# Reading a minibinder interface on UreE

Target, the urease accessory protein UreE from Labrys (possibly a single domain of it): MLHATSHCHHDSRLPVGTITLDHRGRHLRRKRLITDQGDIVMIDLPEAVLLADGDALVLKDGRTLTILAAPEELYAVRPGRQCPLAHLAWHLGNRHLAAEIGTEIILIERDPVIRTMLQGLGAEIQEVVSGFQPVHGAYHGHAHGHHHDHGHGHD

Starting binder, 88 residues: QRRRLAFDRFLLRRAFRHFVRFAYHFLRYMTRLFRNYQRARHHHHHHHGGDGREAKRELERKMANYLRQFDKFKRVFLEALRLLKRQQ

Predicted starting complex, target first:
Amino acid sequence: MLHATSHCHHDSRLPVGTITLDHRGRHLRRKRLITDQGDIVMIDLPEAVLLADGDALVLKDGRTLTILAAPEELYAVRPGRQCPLAHLAWHLGNRHLAAEIGTEIILIERDPVIRTMLQGLGAEIQEVVSGFQPVHGAYHGHAHGHHHDHGHGHD
Amino acid sequence: QRRRLAFDRFLLRRAFRHFVRFAYHFLRYMTRLFRNYQRARHHHHHHHGGDGREAKRELERKMANYLRQFDKFKRVFLEALRLLKRQQ
Repeated sequence: MLHATSHCHHDSRLPVGTITLDHRGRHLRRKRLITDQGDIVMIDLPEAVLLADGDALVLKDGRTLTILAAPEELYAVRPGRQCPLAHLAWHLGNRHLAAEIGTEIILIERDPVIRTMLQGLGAEIQEVVSGFQPVHGAYHGHAHGHHHDHGHGHD
Repeated sequence: QRRRLAFDRFLLRRAFRHFVRFAYHFLRYMTRLFRNYQRARHHHHHHHGGDGREAKRELERKMANYLRQFDKFKRVFLEALRLLKRQQ
């Protein structure tokens, strides 16, 4: 059984295996997983992290596993003539939606209601299949208490 | 129209890079898998152990699992090819 205790970007070591996971599955701290090679690995990281495509898990014995982003069904969102990309990102963040925000496009999970809202703002939407690395809000690690906005603030 | 063509090429390059990273690891692991199988067969031959049939079953299982992973990433490429064909 493999035991992963840390992670790093851009490791040059040859990995002993890979783990292919969608974005939700790459949000890891403590979990038992099966590698793409069929080996059991215990993940035990100091803090929760959203691992990116190509990141390495470092095993207790010094070997590595490579994280691969599973392909996901997404919308690719481009700004329209009247709505800049930054405004689209704000609307998505206001709805607490996971989004990968680039300089030219935004990627989101497919949801027809959100597509209709974005198109109403003038965005161009295209269906794509791609790896997905969404961003988090700055306060995600702070919400350990009982106070939360998601249910009561509503809308 | 010209902007949509540039956008589709951007998505195609993204998909290609994603597939190539997977393919690199796939090829390296398959090579290692076959060498491990050969070692396990060599051990069985010399030690008269039961590992020969087990090693074959293990290789078959791992190959099948990797073929399923390959099919997932192939879908990325097929979607990109559909986008490219729509522009001709």

The site spans several UreE strands and their adjoining loops. The binder's first helix runs from target Ile105 and Ala76, past Glu100 and Asp53, to the loop around Pro15. Its second helix lies against target Asp36, Gln37, Thr20, Pro71 and Val129.

All structures and binding effects here are inferred by computation, not observed in experiments. Each variant is compared with the parent sequence, the best design up to that point.

## 1. Phe73→Met

This change is predicted to impair binding. In the second helix, binder Phe73 rests against target Thr20 and Pro71, whereas Met reaches only Pro71. Binder Arg75 also loses its salt bridge to target Glu73. A flexible chain probably fills this space less well than a flat ring.

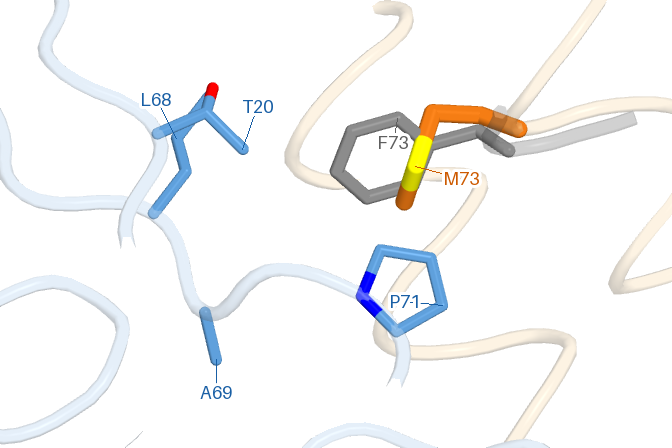
Phe73→Met beside target Thr20, Leu68 and Pro71, with the old side chain gray, the new one orange and target residues blue. The close-ups each come from a single predicted structure, whose polar contacts are dashed; some don't hold up in repeat predictions, and the text doesn't count them.

## 2. Tyr29→Lys, Tyr66→Arg and Glu79→Ile

Together these changes are expected to reduce affinity sharply. In the parent sequence, both binder tyrosines lean on target Gln37, Tyr66 also meets Asp36, and Glu79 touches Val129. The variant cannot be placed reliably on the target, so its contacts are unknown and no single change can be blamed.

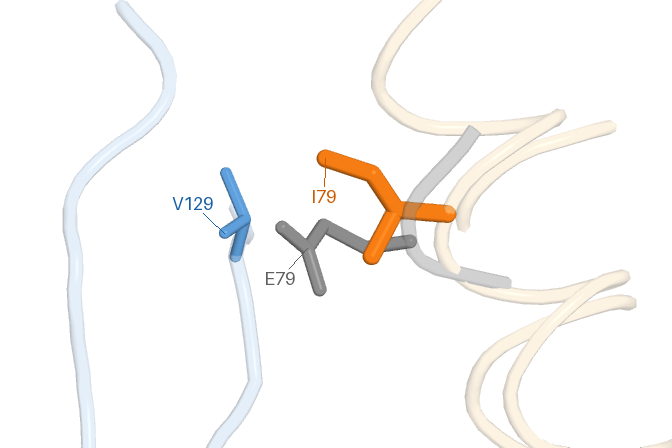
Glu79→Ile near target Val129, with the variant overlaid on the parent's pose.

## 3. Phe73→Ile

A large loss of binding is predicted. The binder gives up the ring that bridges target Thr20 and Pro71, and no dependable binding arrangement emerges. Ile is hydrophobic too, but it is shorter and branches near the backbone, which suggests that shape matters here.

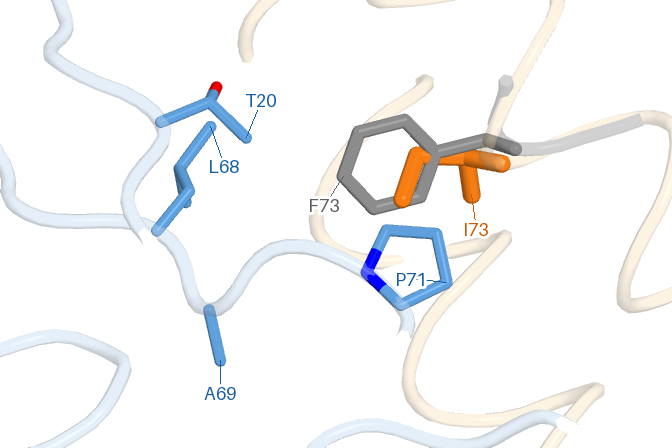
Phe73→Ile with target Thr20, Leu68, Ala69 and Pro71.

## 4. Tyr29→Gln, Lys72→Met and Phe73→Trp

This variant is expected to reduce affinity. Binder Gln29 trades contact with target Gln37 for a hydrogen bond to the Pro15 backbone, and Met72 settles against Pro71, which Lys only grazes. Trp73 lies on target Ala70 and Pro71 but leaves Thr20. The larger ring may fit poorly, though its effect cannot be separated from the others.

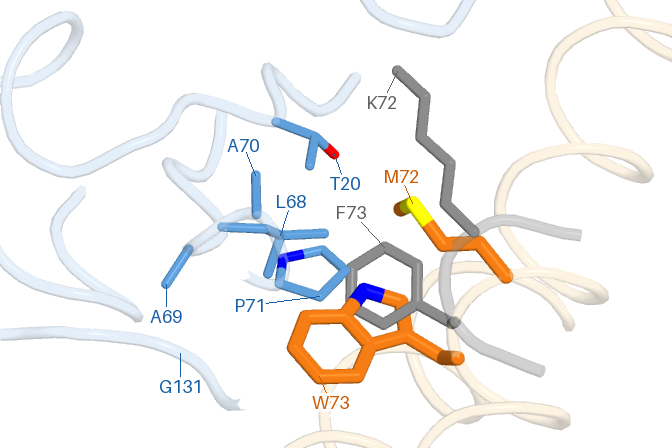
Phe73→Trp and Lys72→Met around target Thr20, Ala70 and Pro71.

## 5. Leu83→Gln

Predicted binding is essentially unchanged. Binder Leu83, late in the second helix, only brushes target Gln126, while Gln hydrogen-bonds to that residue and the Glu127 backbone. Meanwhile, binder His18 loses its bonds to the target backbone at Ala69 and Gly131. Gains and losses may cancel, and the parent sequence stays.

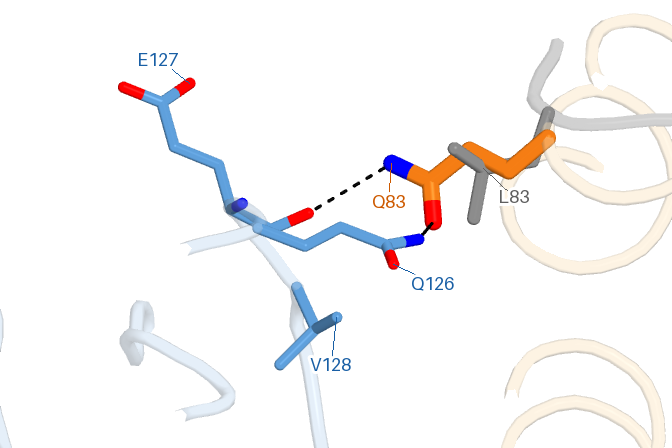
Leu83→Gln beside target Gln126, Glu127 and Val128.

## 6. Arg14→Val

The change is predicted to impair binding severely. From the first helix, binder Arg14 forms a salt bridge with target Glu100 and hydrogen-bonds to Ser130 and the Gly131 backbone. Val has neither the reach nor the polar groups for this, and the modelled complex becomes unreliable. Arg14 appears to be an anchor.

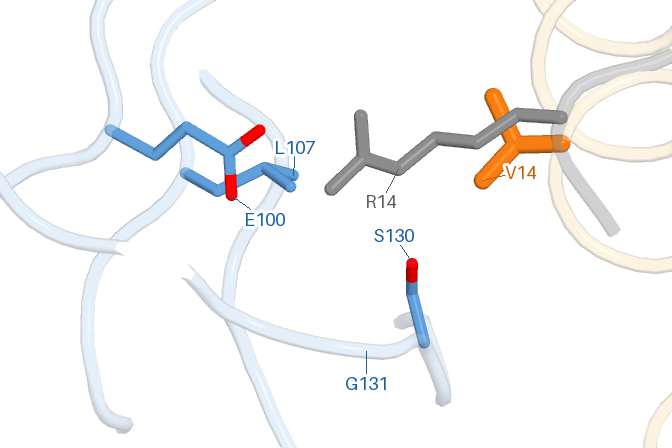
Arg14→Val with target Glu100, Ser130 and Gly131.

## 7. Arg3→Met

This change is expected to enhance affinity. Near the start of the first helix, binder Arg3 makes only glancing contact with target Arg78, while Met3 hydrogen-bonds to it through the binder backbone. Removing a positive charge beside another plausibly lets the helix end settle closer. Met3 enters the parent sequence.

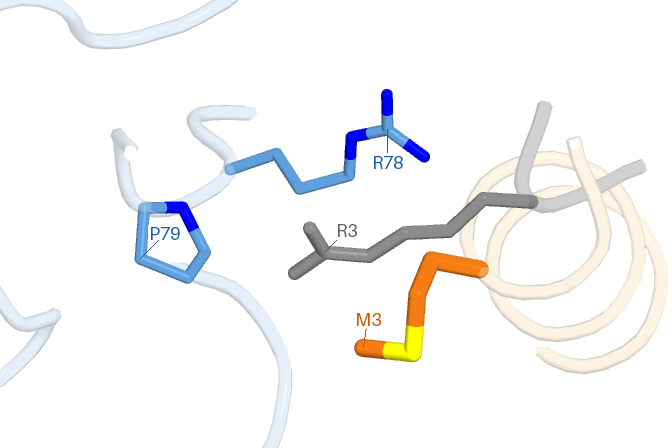
Arg3→Met next to target Arg78 and Pro79.

## 8. Ala6→Glu

Here the prediction is impaired binding. Binder Ala6 has no lasting contact with the target, but Glu puts a negative charge near target Glu104, and repulsion is the likely cost. Farther away, a hydrogen bond from binder Gln69 to target Thr20 disappears as one from Tyr66 to Thr18 appears.

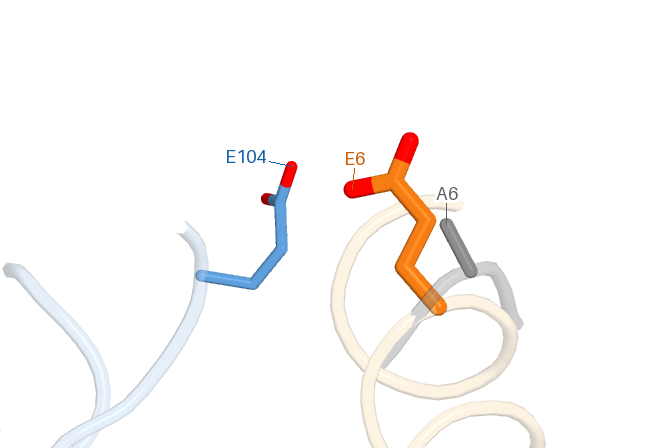
Ala6→Glu near target Glu104.

## 9. His18→Ile, Tyr29→Ser and Gln69→Glu

Affinity is expected to fall steeply. Binder His18 bonds to the target's Ala69 backbone and touches Pro71, whereas Ile merely skims Ser130 and Gly131. Ser29 replaces ring contact with a hydrogen bond to target Gln37. Glu69 still touches target Thr20 but loses the hydrogen bond to it and the contact with Asp36. Any of these changes could contribute.

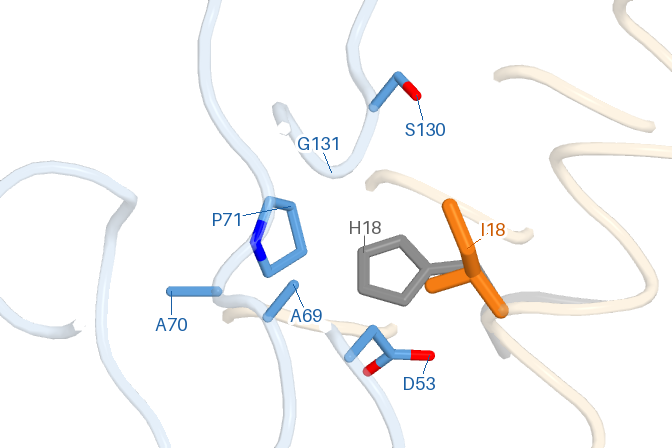
His18→Ile among target Ala69, Pro71, Ser130 and Gly131.

## 10. Arg28→His, Lys62→Arg and Lys72→Leu

The combination is predicted to improve binding. Binder His28 keeps contact with target Leu14 but drops a hydrogen bond to the Pro15 backbone. Where Lys62 has no stable partner, Arg forms a salt bridge with target Asp39 and a hydrogen bond to the Gln37 backbone. Leu72 gives target Pro71 a nonpolar neighbor, while binder Phe73 now lies on Thr20 and Leu68.

The new contacts at binder positions 62 and 72 are plausible sources of the gain, but neither is tested alone. All three changes carry forward.

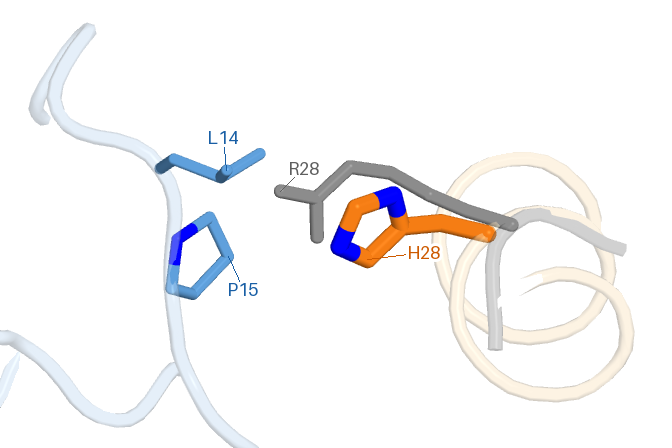
Arg28→His beside target Leu14 and Pro15.

## 11. Phe73→Tyr

Adding this hydroxyl is expected to reduce affinity greatly. Binder Tyr73 hydrogen-bonds to the target's Ala69 backbone and touches Pro71, but leaves Thr20 and Leu68. The hydroxyl seems to pull the ring out of its seat, at a cost the new bond does not repay.

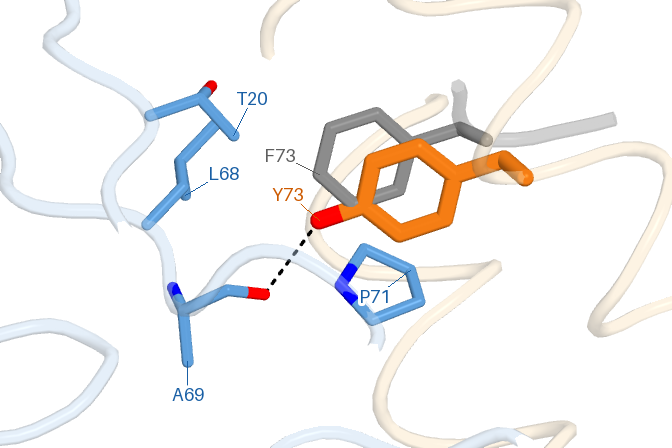
Phe73→Tyr with target Thr20, Leu68, Ala69 and Pro71.

## 12. Asp8→Leu, Tyr66→Thr and Phe73→Leu

This set is predicted to impair binding substantially. Binder position 8 loses a faint contact with target Gln126. Thr66 gives up the tyrosine's contact with Gln37 and hardly reaches Asp36, and Leu73 leaves Thr20 and Leu68 without finding another partner. Losing the aromatic rings probably matters, though the shares are unknown.

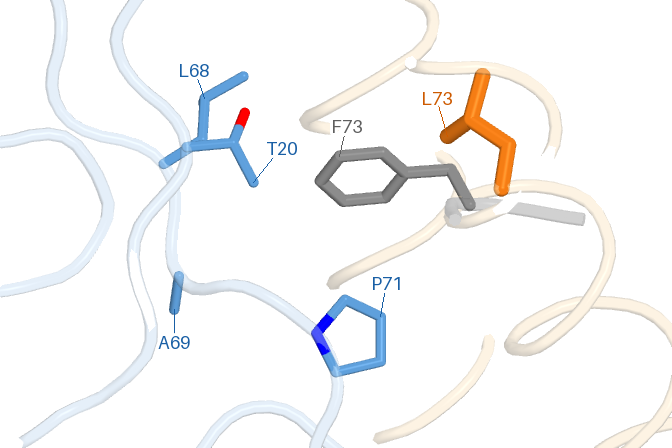
Phe73→Leu near target Thr20 and Leu68.

## 13. Tyr29→Leu

Improved binding is predicted for this change. In the parent sequence, binder Tyr29 hydrogen-bonds to the target backbone at Pro15 and Gly17 and touches Val16, Gly17 and Gln37. Leu gives up those bonds and Gln37, nestling against Val16, Gly17 and Thr18.

Nearby, binder Tyr24 gains contact with target Leu14, His25 bonds to Thr66, and His28 bonds to the Pro15 backbone. The compact side chain may let this stretch of helix fit more closely. Leu29 joins the parent sequence.

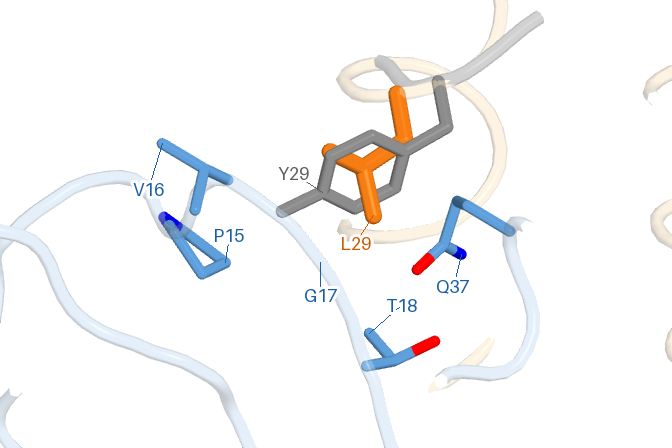
Tyr29→Leu against target Val16, Gly17 and Thr18.

## 14. Phe73→Tyr with Leu29 present

In this background, the change is again expected to reduce affinity sharply. Binder Tyr73 exchanges target Thr20 and Leu68 for Pro71 and a bond to the Ala69 backbone. Binder Asn65 and Glu79 also lose hydrogen bonds to the target backbone at Gln37 and Val129, respectively, suggesting a disturbance along the second helix.

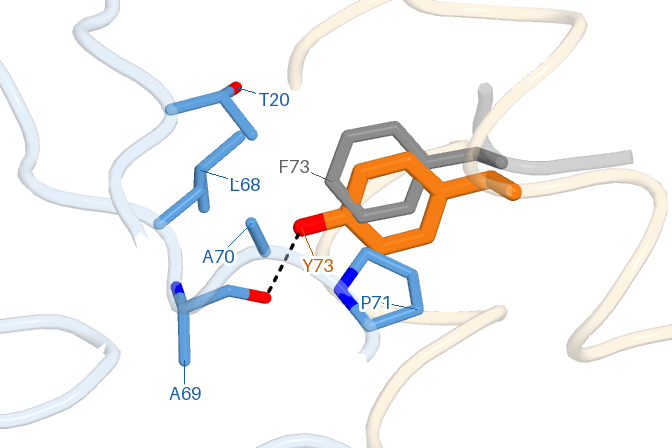
Phe73→Tyr among target Thr20, Leu68, Ala69 and Pro71.

## 15. Phe7→Thr

The variant is predicted to impair binding. In the first helix, binder Phe7 spreads over target Ala76, Val77, Arg78 and Ile105. Thr keeps Ile105 and hydrogen-bonds to Arg78 but leaves the rest uncovered, and binder Leu11 also loses Ala76. A small polar group seems a poor substitute for broad nonpolar coverage.

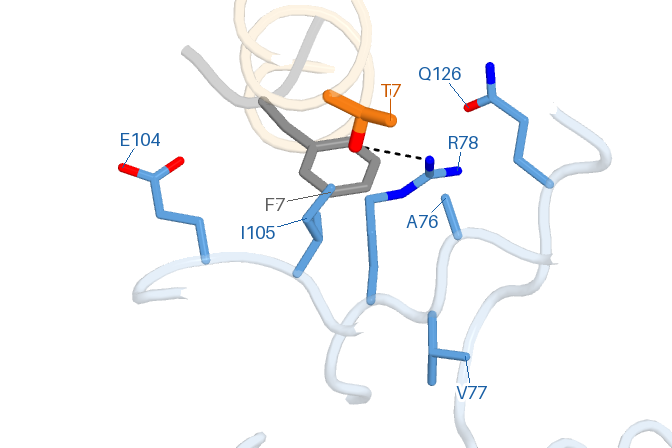
Phe7→Thr with target Ala76, Val77, Arg78 and Ile105.

## The best design

Variant 13 is the best overall, combining Arg3→Met, Arg28→His, Tyr29→Leu, Lys62→Arg and Lys72→Leu. It is expected to enhance affinity greatly over the starting binder, and its interface is modelled with confidence. The backbone bond from binder Met3 does not persist in this final model.

Final sequence: QRMRLAFDRFLLRRAFRHFVRFAYHFLHLMTRLFRNYQRARHHHHHHHGGDGREAKRELERRMANYLRQFDLFKRVFLEALRLLKRQQ

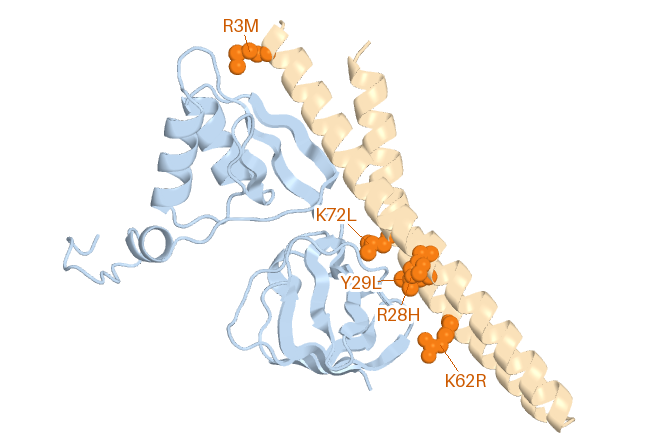
The final complex, with the target pale blue, the binder pale orange and side chains that differ from the start shown as orange spheres.

## What UreE wants from a binder

The predictions favor Phe at binder position 7, covering the target patch around Ala76 and Ile105, and at position 73, against Thr20 and Leu68. Position 73 looks particularly selective: Met, Ile and Tyr each impair predicted binding alone, and Trp and Leu appear only in variants that also do so. Binder position 14 favors Arg, long and positive enough to reach target Glu100, Ser130 and Gly131. At position 29, compact, nonpolar Leu suits target Val16 through Thr18 better than Tyr.

Binder Arg62 facing target Asp39, Leu72 on Pro71 and His28 by Leu14 are favored as a group. Keeping binder His18, Tyr66 and Gln69 also looks prudent, though they are changed only in combinations.

The predictions argue against like charges at the rim, such as an acid at binder position 6 near target Glu104 or Arg at position 3 near Arg78. They also argue against giving up a well-seated phenylalanine to gain a hydrogen bond.